Fitting a nanobody to a Flavobacterium cupin

How can one binder satisfy exposed strand backbone, greasy side chains and scattered charges of both signs at once? That is the problem posed by this site on a cupin from an unclassified Flavobacterium. All structures and binding changes here are computed, reflecting a model's assessment of each interface rather than any measurement.

Target: MQTVVHTAKLLRNEKEVPKSIAHIIIEIVEYVPHSIARKTIIENENNSLTAVSFDEGEIFCEKTTEYDTYIQVIDGNADLTMGKKDIKLKLGESIIIPENTLFCFIANEPFKVTITIIKNSI

Starting nanobody: QVQLQESGGGLVQAGDSLRLSCTTSGSTDNIALTGWFRQAPGEEREFGASINIGGGTNYADSVKGRFTISRDNAKNTVYLQMNSLKAEDTAVYYCAAFLLGTSDSLRLLDYWGQGTQVTVSS

In silico complex, binder last:
Amino acid sequence: MQTVVHTAKLLRNEKEVPKSIAHIIIEIVEYVPHSIARKTIIENENNSLTAVSFDEGEIFCEKTTEYDTYIQVIDGNADLTMGKKDIKLKLGESIIIPENTLFCFIANEPFKVTITIIKNSI
Amino acid sequence: QVQLQESGGGLVQAGDSLRLSCTTSGSTDNIALTGWFRQAPGEEREFGASINIGGGTNYADSVKGRFTISRDNAKNTVYLQMNSLKAEDTAVYYCAAFLLGTSDSLRLLDYWGQGTQVTVSS
Repeated sequence: MQTVVHTAKLLRNEKEVPKSIAHIIIEIVEYVPHSIARKTIIENENNSLTAVSFDEGEIFCEKTTEYDTYIQVIDGNADLTMGKKDIKLKLGESIIIPENTLFCFIANEPFKVTITIIKNSI
Repeated sequence: QVQLQESGGGLVQAGDSLRLSCTTSGSTDNIALTGWFRQAPGEEREFGASINIGGGTNYADSVKGRFTISRDNAKNTVYLQMNSLKAEDTAVYYCAAFLLGTSDSLRLLDYWGQGTQVTVSS
């Protein structure tokens, strides 16, 4: 019996969105078939703000750093597992994931989020 | 490397129960989530159920209340107990292990079993 290694596609566009222009937030990142796509909104030494899309069936697991992570659903509905919690976030809902916490997103349907990390080191 | 071996598939009647097993081996330290997915003929693969490293579970709406995912850490085995089976549950069932992603990763690595057929006749 043979285990299949599947390379999940994580597509990144690290160029910041243009400043001084209004953006429709759900249009900053598009759904890509069988993929997770990320677009940088603001990135600097102290802060990270990205828009992320998940096609149906995609799963992503990460452990937060020493900083809290703020997540806001901007399209669709997101399933989130975090420790022993199973949390369904609807459009317009948000959550703070504490530092050093393992979480997984599960796309039972396509969804988009923004992810914000603020680092207070100077 | 992670190896996954599914077992427990078969032919059953509507209303029956069946338990699938997924045994993991190899370098399992970075597995954040193990899940069951299914694919019916001519359809895309869909999420069924998952269990994270902390024991939190998540279920697709189509199986909630009928399927139960569990884990035996001593045997490195994840189970899917399927009760009240219906004809629409007929599919190939895949076990998959999802590793932690990193911010530096260009790709995510998932490990998939070969699948086990479940056929529910009415």

Numbering is sequential along each chain, with no antibody scheme. Every replacement is in the binder, and each mutant is built on and compared with the baseline, the best design so far.

1. Q: In CDR3, Leu100 packs against target Cys61, Glu62 and Leu102. Is the predicted effect of L100A on affinity enhancing, neutral or detrimental? A: Enhancing, and it becomes the baseline. Alanine only grazes those residues and target Lys63, while binder Ile53 leaves target Leu102. The contacts do not explain the gain; perhaps less bulk lets the loop settle.

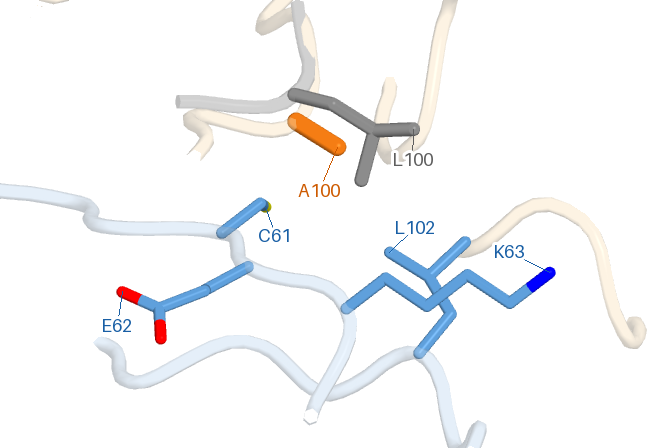
L100A beside target Cys61, Glu62, Lys63 and Leu102, with the old side chain gray, the new orange and the target blue. Here and below, any dashes link polar atoms that lie close in one sampled model; only those that persist from model to model count as bonds in the text.

2. Q: In CDR2, Gly54 skims target Gly83 and Lys84, and Gly56 makes a backbone hydrogen bond with Gly83; CDR3's Phe98 rests on target Ile59. Is predicted binding stronger or weaker with G54L+G56Y+F98G? A: Far weaker, and the model cannot place the binder reliably. Crowding in CDR2 or loss of the aromatic contact could be responsible.

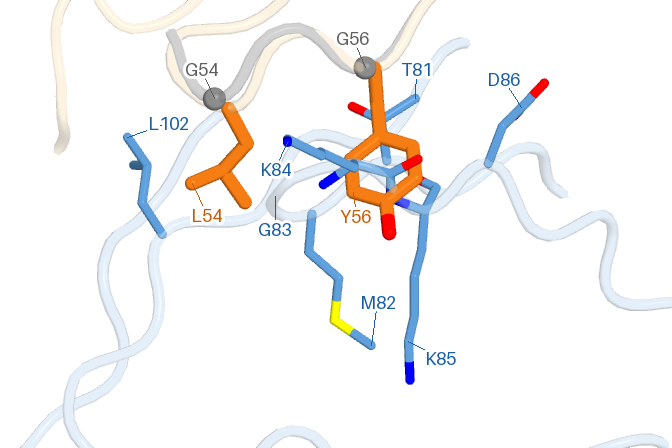
G54L and G56Y, laid onto the baseline pose, near target Gly83, Lys84 and Asp86.

3. Q: CDR2's Ser50 brushes target Ile106; in CDR3, Leu106 brushes target Leu10 and Arg12, and Tyr111 lies on target Thr3 and Val5. What is the computed verdict on S50Y+L106T+Y111W? A: Strongly detrimental. Tyr50 packs against target Thr81 and Ile106 and hydrogen-bonds to Asp86, Thr106 grazes only Leu10, and Trp111 keeps its partners. However, binder Leu33 loses Ile106, and binder Phe47 loses both Ile59 and Ile106. The tyrosine may wedge this hydrophobic patch apart.

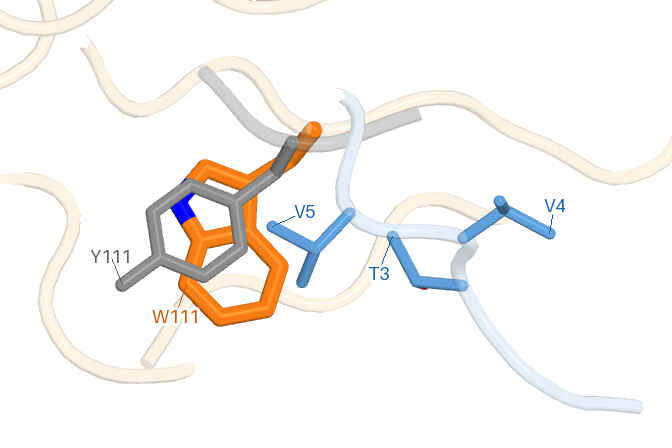
Y111W against target Thr3, Val4 and Val5.

4. Q: CDR1's Ala32 sits against target Cys61 and Leu102, and Leu106 lightly touches target Leu10 and Arg12. How would A32T+L106K be expected to fare against the baseline? A: Likely on par, so it is not kept. Thr32 adds target Cys104, while Lys106 remains peripheral. Both positions appear to have some latitude.

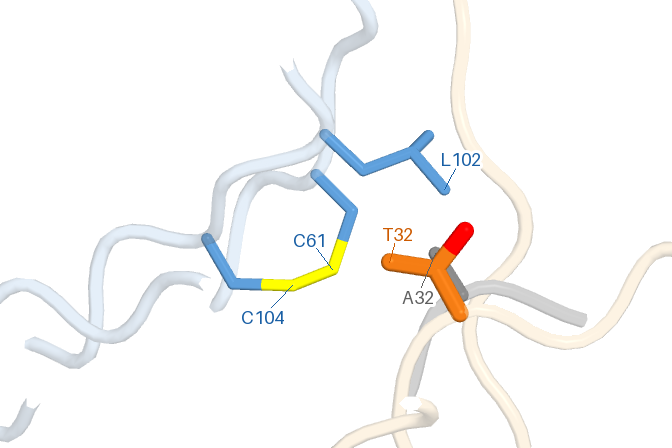
A32T among target Cys61, Leu102 and Cys104.

5. Q: Gly54 and Gly56 lie along the target's Gly83 loop, the latter hydrogen-bonded to it, and CDR3's Arg107 leans on target Thr7. Should I expect G54D+G56A+R107G to boost binding? A: Yes, a boost is predicted, and all three carry forward. Asp54 packs against target Gly83 and Lys84, and Ala56 against Lys84. Gly107 hardly reaches Thr7, and binder Asn52 loses its hydrogen bond to target Thr81. An acid may suit the lysine-bearing loop and glycine may relax CDR3, but their contributions cannot be separated here.

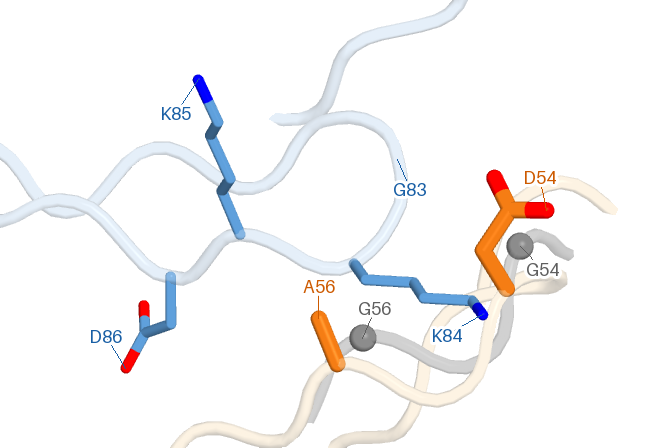
G54D and G56A beside target Gly83, Lys84, Lys85 and Asp86.

6. Q: In CDR3, Asp104 has no lasting target contact, while Asp110 packs against and hydrogen-bonds to target His6. For predicted binding, is D104E+D110Q an upgrade or a downgrade? A: An upgrade, and the new baseline. Glu104 forms salt bridges with target Arg12 and Arg38 and packs against Leu10 and Phe60. Gln110 stays on His6, pairing backbone to backbone. Binder Leu108 gains target Leu10, though binder Gly101 loses its backbone bond to Cys61. Glutamate's extra methylene plausibly brings the charge within reach of both arginines, although neither replacement is tested alone.

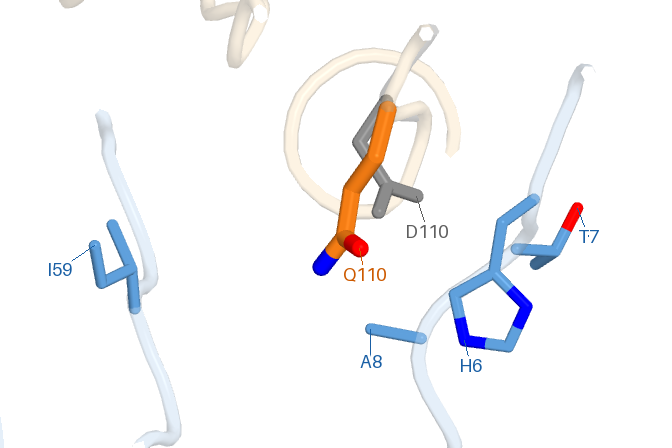
D110Q near target His6, Thr7, Ala8 and Ile59.

7. Q: Gly107 now grazes target Phe60 and Cys61, and Gln110 holds target His6. How does the model classify G107R+Q110S: enhancing, neutral or detrimental? A: Detrimental. Arg107 returns to target Thr7 and Ser110 hydrogen-bonds to the His6 backbone, but binder Glu104 loses target Leu10 and Arg38. CDR3 seems to shift at the glutamate's expense.

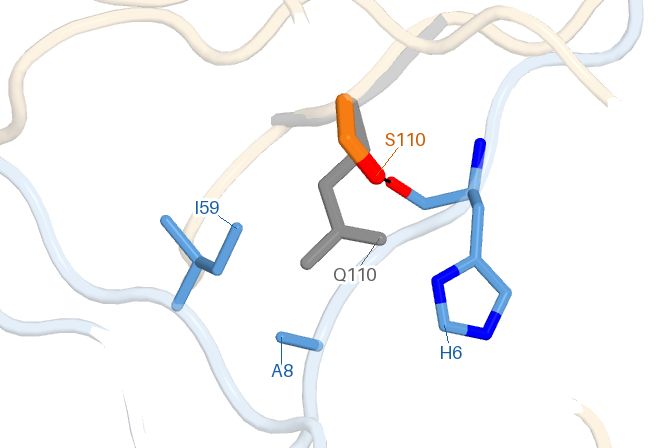
Q110S near target His6, Ala8 and Ile59.

8. Q: CDR2's Ile53 contacts target Leu102, and Gln110 pairs with target His6. Which word fits the modelled binding of I53W+Q110F, stronger or weaker? A: Much weaker. Trp53 keeps Leu102, and Phe110 keeps His6 and adds target Ala8. Yet binder Glu104 loses target Leu10 and Arg12, and binder Ala100 loses Cys61. Either ring might be displacing the loops.

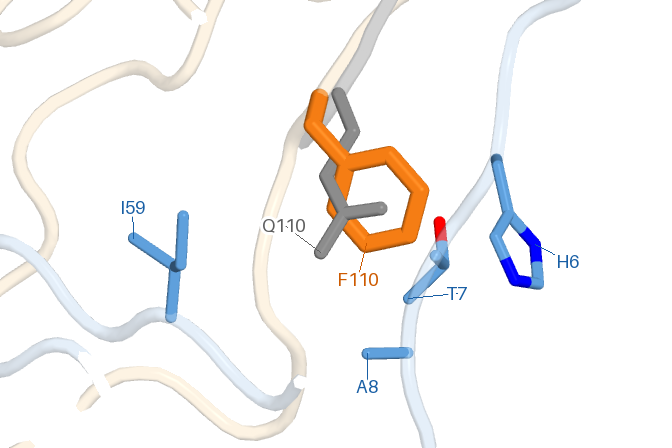
Q110F near target His6, Thr7, Ala8 and Ile59.

9. Q: Gly107 makes only glancing contact with target Phe60 and Cys61. What is the predicted verdict on G107L? A: Detrimental. Leucine merely brushes target Thr7, while binder Glu104 loses Leu10, Ala100 loses Cys61 and Asp54 loses Lys84. This lone replacement suggests that glycine permits a loop shape that a side chain disfavors.

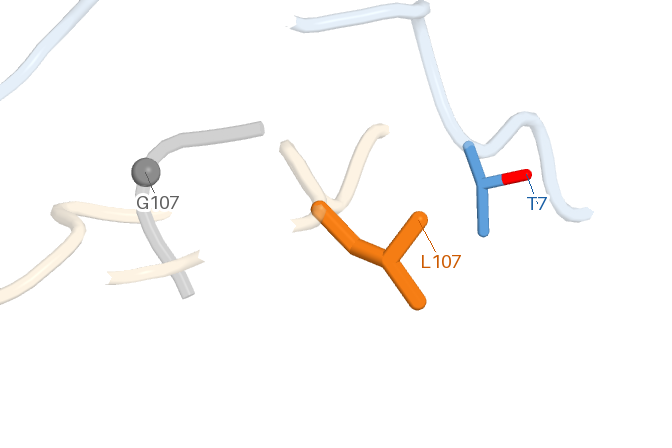
G107L beside target Thr7, with the baseline laid onto the mutant's pose.

10. Q: CDR2's Tyr59 just reaches target Asn108. Were the binder to carry Y59F, how would it compare in the model? A: Likely level with the baseline, which stays. Phenylalanine touches Asn108 just as lightly, and binder Ala56 picks up target Thr81. The hydroxyl seems to matter little.

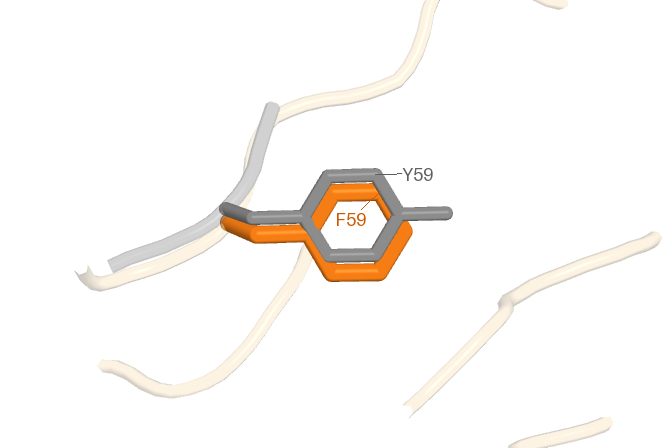
Y59F, with no target residue near enough to draw.

11. Q: Ala56 packs against target Lys84 and Lys85, and Thr57 skims target Asp86. Leu108 contacts target Ala8, Leu10 and Phe60, with a backbone hydrogen bond to Ala8. Should I expect A56T+T57V+L108V to improve binding? A: No, a steep decline is predicted. Thr56 trades the lysines for a hydrogen bond to the target's Gly83 backbone, Val57 still skims Asp86, and Val108 retains only Phe60. Valine may be too short for this hydrophobic patch, though the CDR2 changes could share the blame.

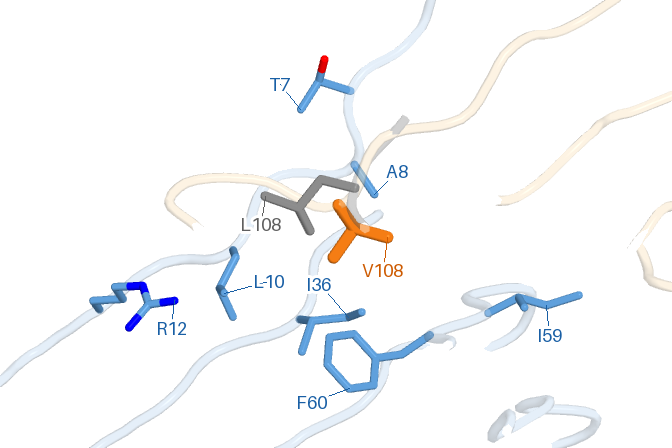
L108V among target Ala8, Leu10, Ile36 and Phe60.

12. Q: Ala56 nestles against target Lys84 and Lys85. Is A56D a predicted upgrade or downgrade? A: A large downgrade. Aspartate packs against target Gly83 and Lys84, but binder Asp54 loses Lys84, and binder Leu33 and Phe47 both leave target Ile59. Nearby lysines do not guarantee a home for an acid: this one may compete with Asp54 or be repelled by target Asp86.

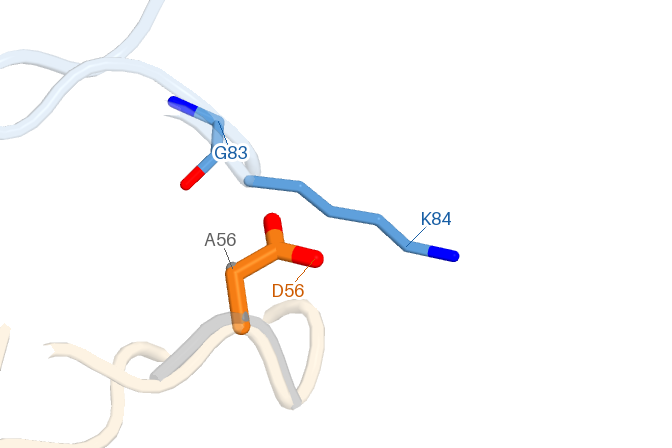
A56D beside target Gly83 and Lys84, with the baseline laid onto the mutant's pose.

13. Q: Gly107 sits lightly by target Phe60 and Cys61. Is the computed effect of G107W enhancing, neutral or detrimental? A: Detrimental. Tryptophan spreads over target Thr7, Ala8 and Lys9, but binder Glu104 loses Leu10 and its Arg12 salt bridge. As with leucine, the side chain seems to cost more in loop geometry than it earns.

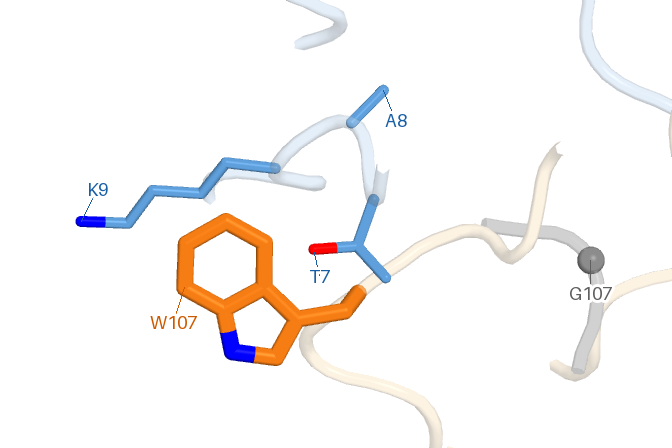
G107W against target Thr7, Ala8 and Lys9.

14. Q: Leu108 bonds to the target's Ala8 backbone and packs against Ala8, Leu10 and Phe60; Leu109 grazes target Val5, His6 and Thr7. Is L108W+L109R predicted to bind more strongly or more weakly? A: More weakly. Trp108 keeps the packing but not the hydrogen bond, Arg109 only skims His6, and binder Glu104 loses target Leu10 and Arg38. The indole may push the loop off the strand.

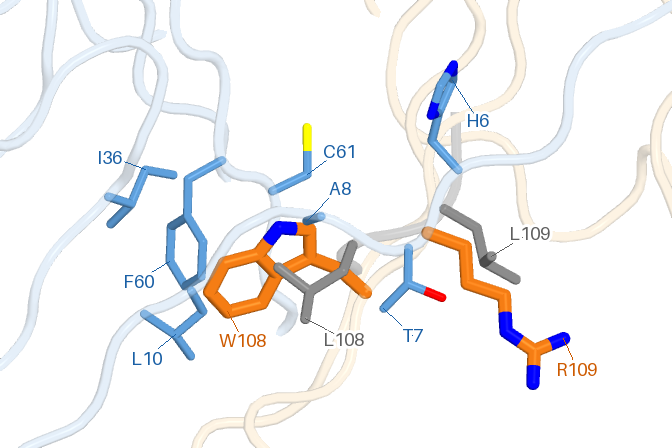
L108W and L109R near target His6, Ala8, Leu10 and Phe60.

15. Q: CDR2's Asn58 hydrogen-bonds to target Asp79, Asp86 and Asn108 and packs against Ile106. Tyr59 grazes target Asn108, and Gly107 target Phe60 and Cys61. What is the model's verdict on N58S+Y59R+G107R? A: Severely detrimental. Ser58 makes none of those hydrogen bonds, Arg59 edges toward target Lys88, and Arg107 lies on target Thr7. Losing the amide's network probably compounds the cost of replacing glycine.

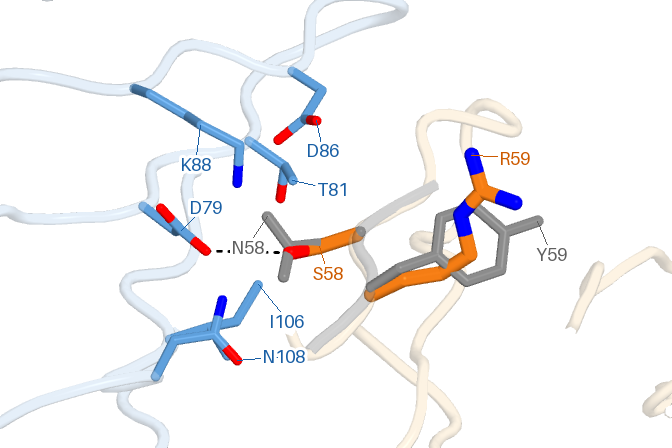
N58S and Y59R near target Asp79, Asp86, Lys88, Ile106 and Asn108.

16. Q: Gly107 skims target Phe60 and Cys61, Leu108 holds target Ala8, Leu10 and Phe60, and Tyr111 covers target Thr3 and Val5. How would G107K+L108F+Y111W be expected to fare? A: Likely worse than the baseline. Lys107 finds no stable partner, and Trp111 adds none. Phe108 gains target Ile36 but loses the backbone bond to Ala8, suggesting that extra packing cannot make up for a disturbed loop.

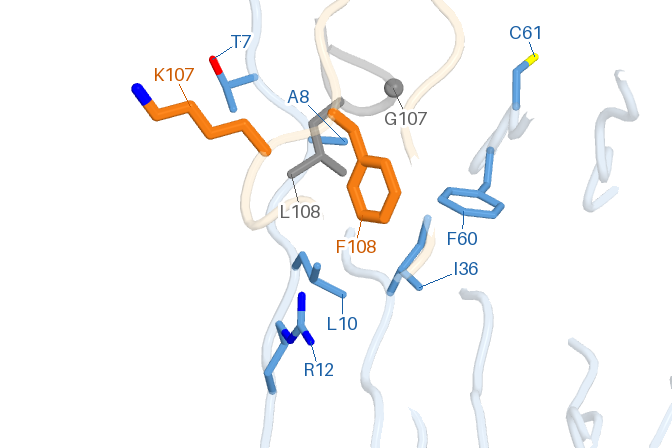
G107K and L108F near target Ala8, Leu10, Ile36 and Phe60.

17. Q: Ala32 contacts target Cys61 and Leu102, while Leu109 brushes target Val5, His6 and Thr7. Should I expect A32V+L109W to boost binding? A: No, a sharp drop is predicted, and no trustworthy pose remains to explain it. Similarly sized threonine is tolerated at position 32 in mutant 4, which casts some suspicion on the tryptophan.

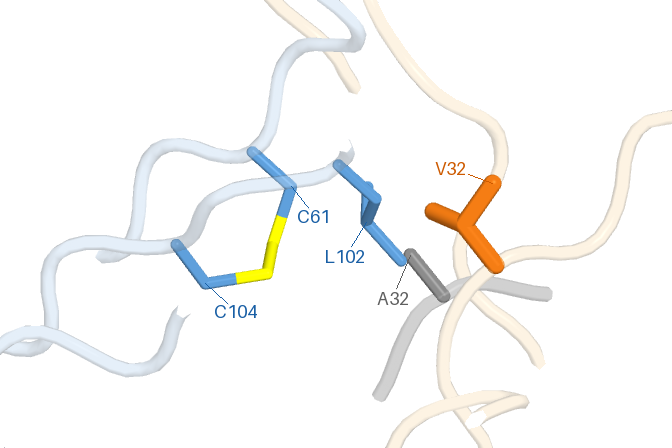
A32V near target Cys61, Leu102 and Cys104.

The best design is mutant 6, carrying G54D+G56A+L100A+D104E+R107G+D110Q. Its modelled interface is confident, and its predicted binding is far better than that of the starting nanobody.

Final nanobody: QVQLQESGGGLVQAGDSLRLSCTTSGSTDNIALTGWFRQAPGEEREFGASINIDGATNYADSVKGRFTISRDNAKNTVYLQMNSLKAEDTAVYYCAAFLAGTSESLGLLQYWGQGTQVTVSS

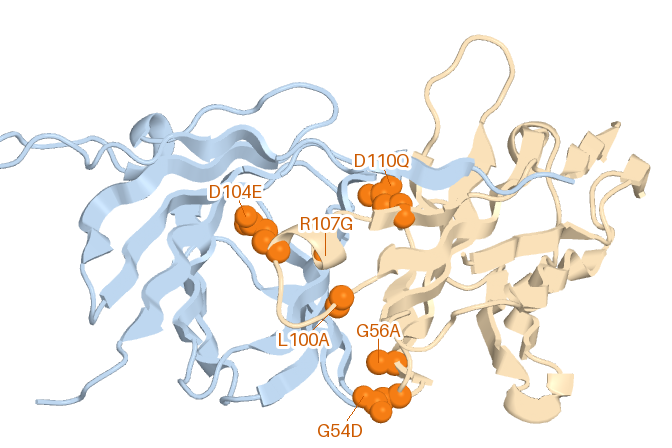
The final complex, target pale blue and binder pale orange, with side chains changed from the start as orange spheres.

What does this target want? The predictions favor a binder that follows its N-terminal strand, with backbone hydrogen bonds from binder Leu108, Gln110 and Trp112 to target Ala8, His6 and Val4. They favor hydrophobic cover for target Ile59 from binder Leu33, Phe37, Phe47 and Phe98, and leucine at binder position 108 against target Leu10 and Phe60. The favored polar partners are a long acid at binder 104 for target Arg12 and Arg38, an amide at 58 for Asp79, Asp86 and Asn108, and aspartate at 54 beside Lys84, though these preferences come from combined replacements.

Elsewhere the model prefers small residues: alanine at binder 56 and 100, and glycine at 107. It disfavors a second acid at 56, bulk at 107, and new rings whose contacts come at the expense of the salt bridges, the strand pairing or the hydrophobic patch.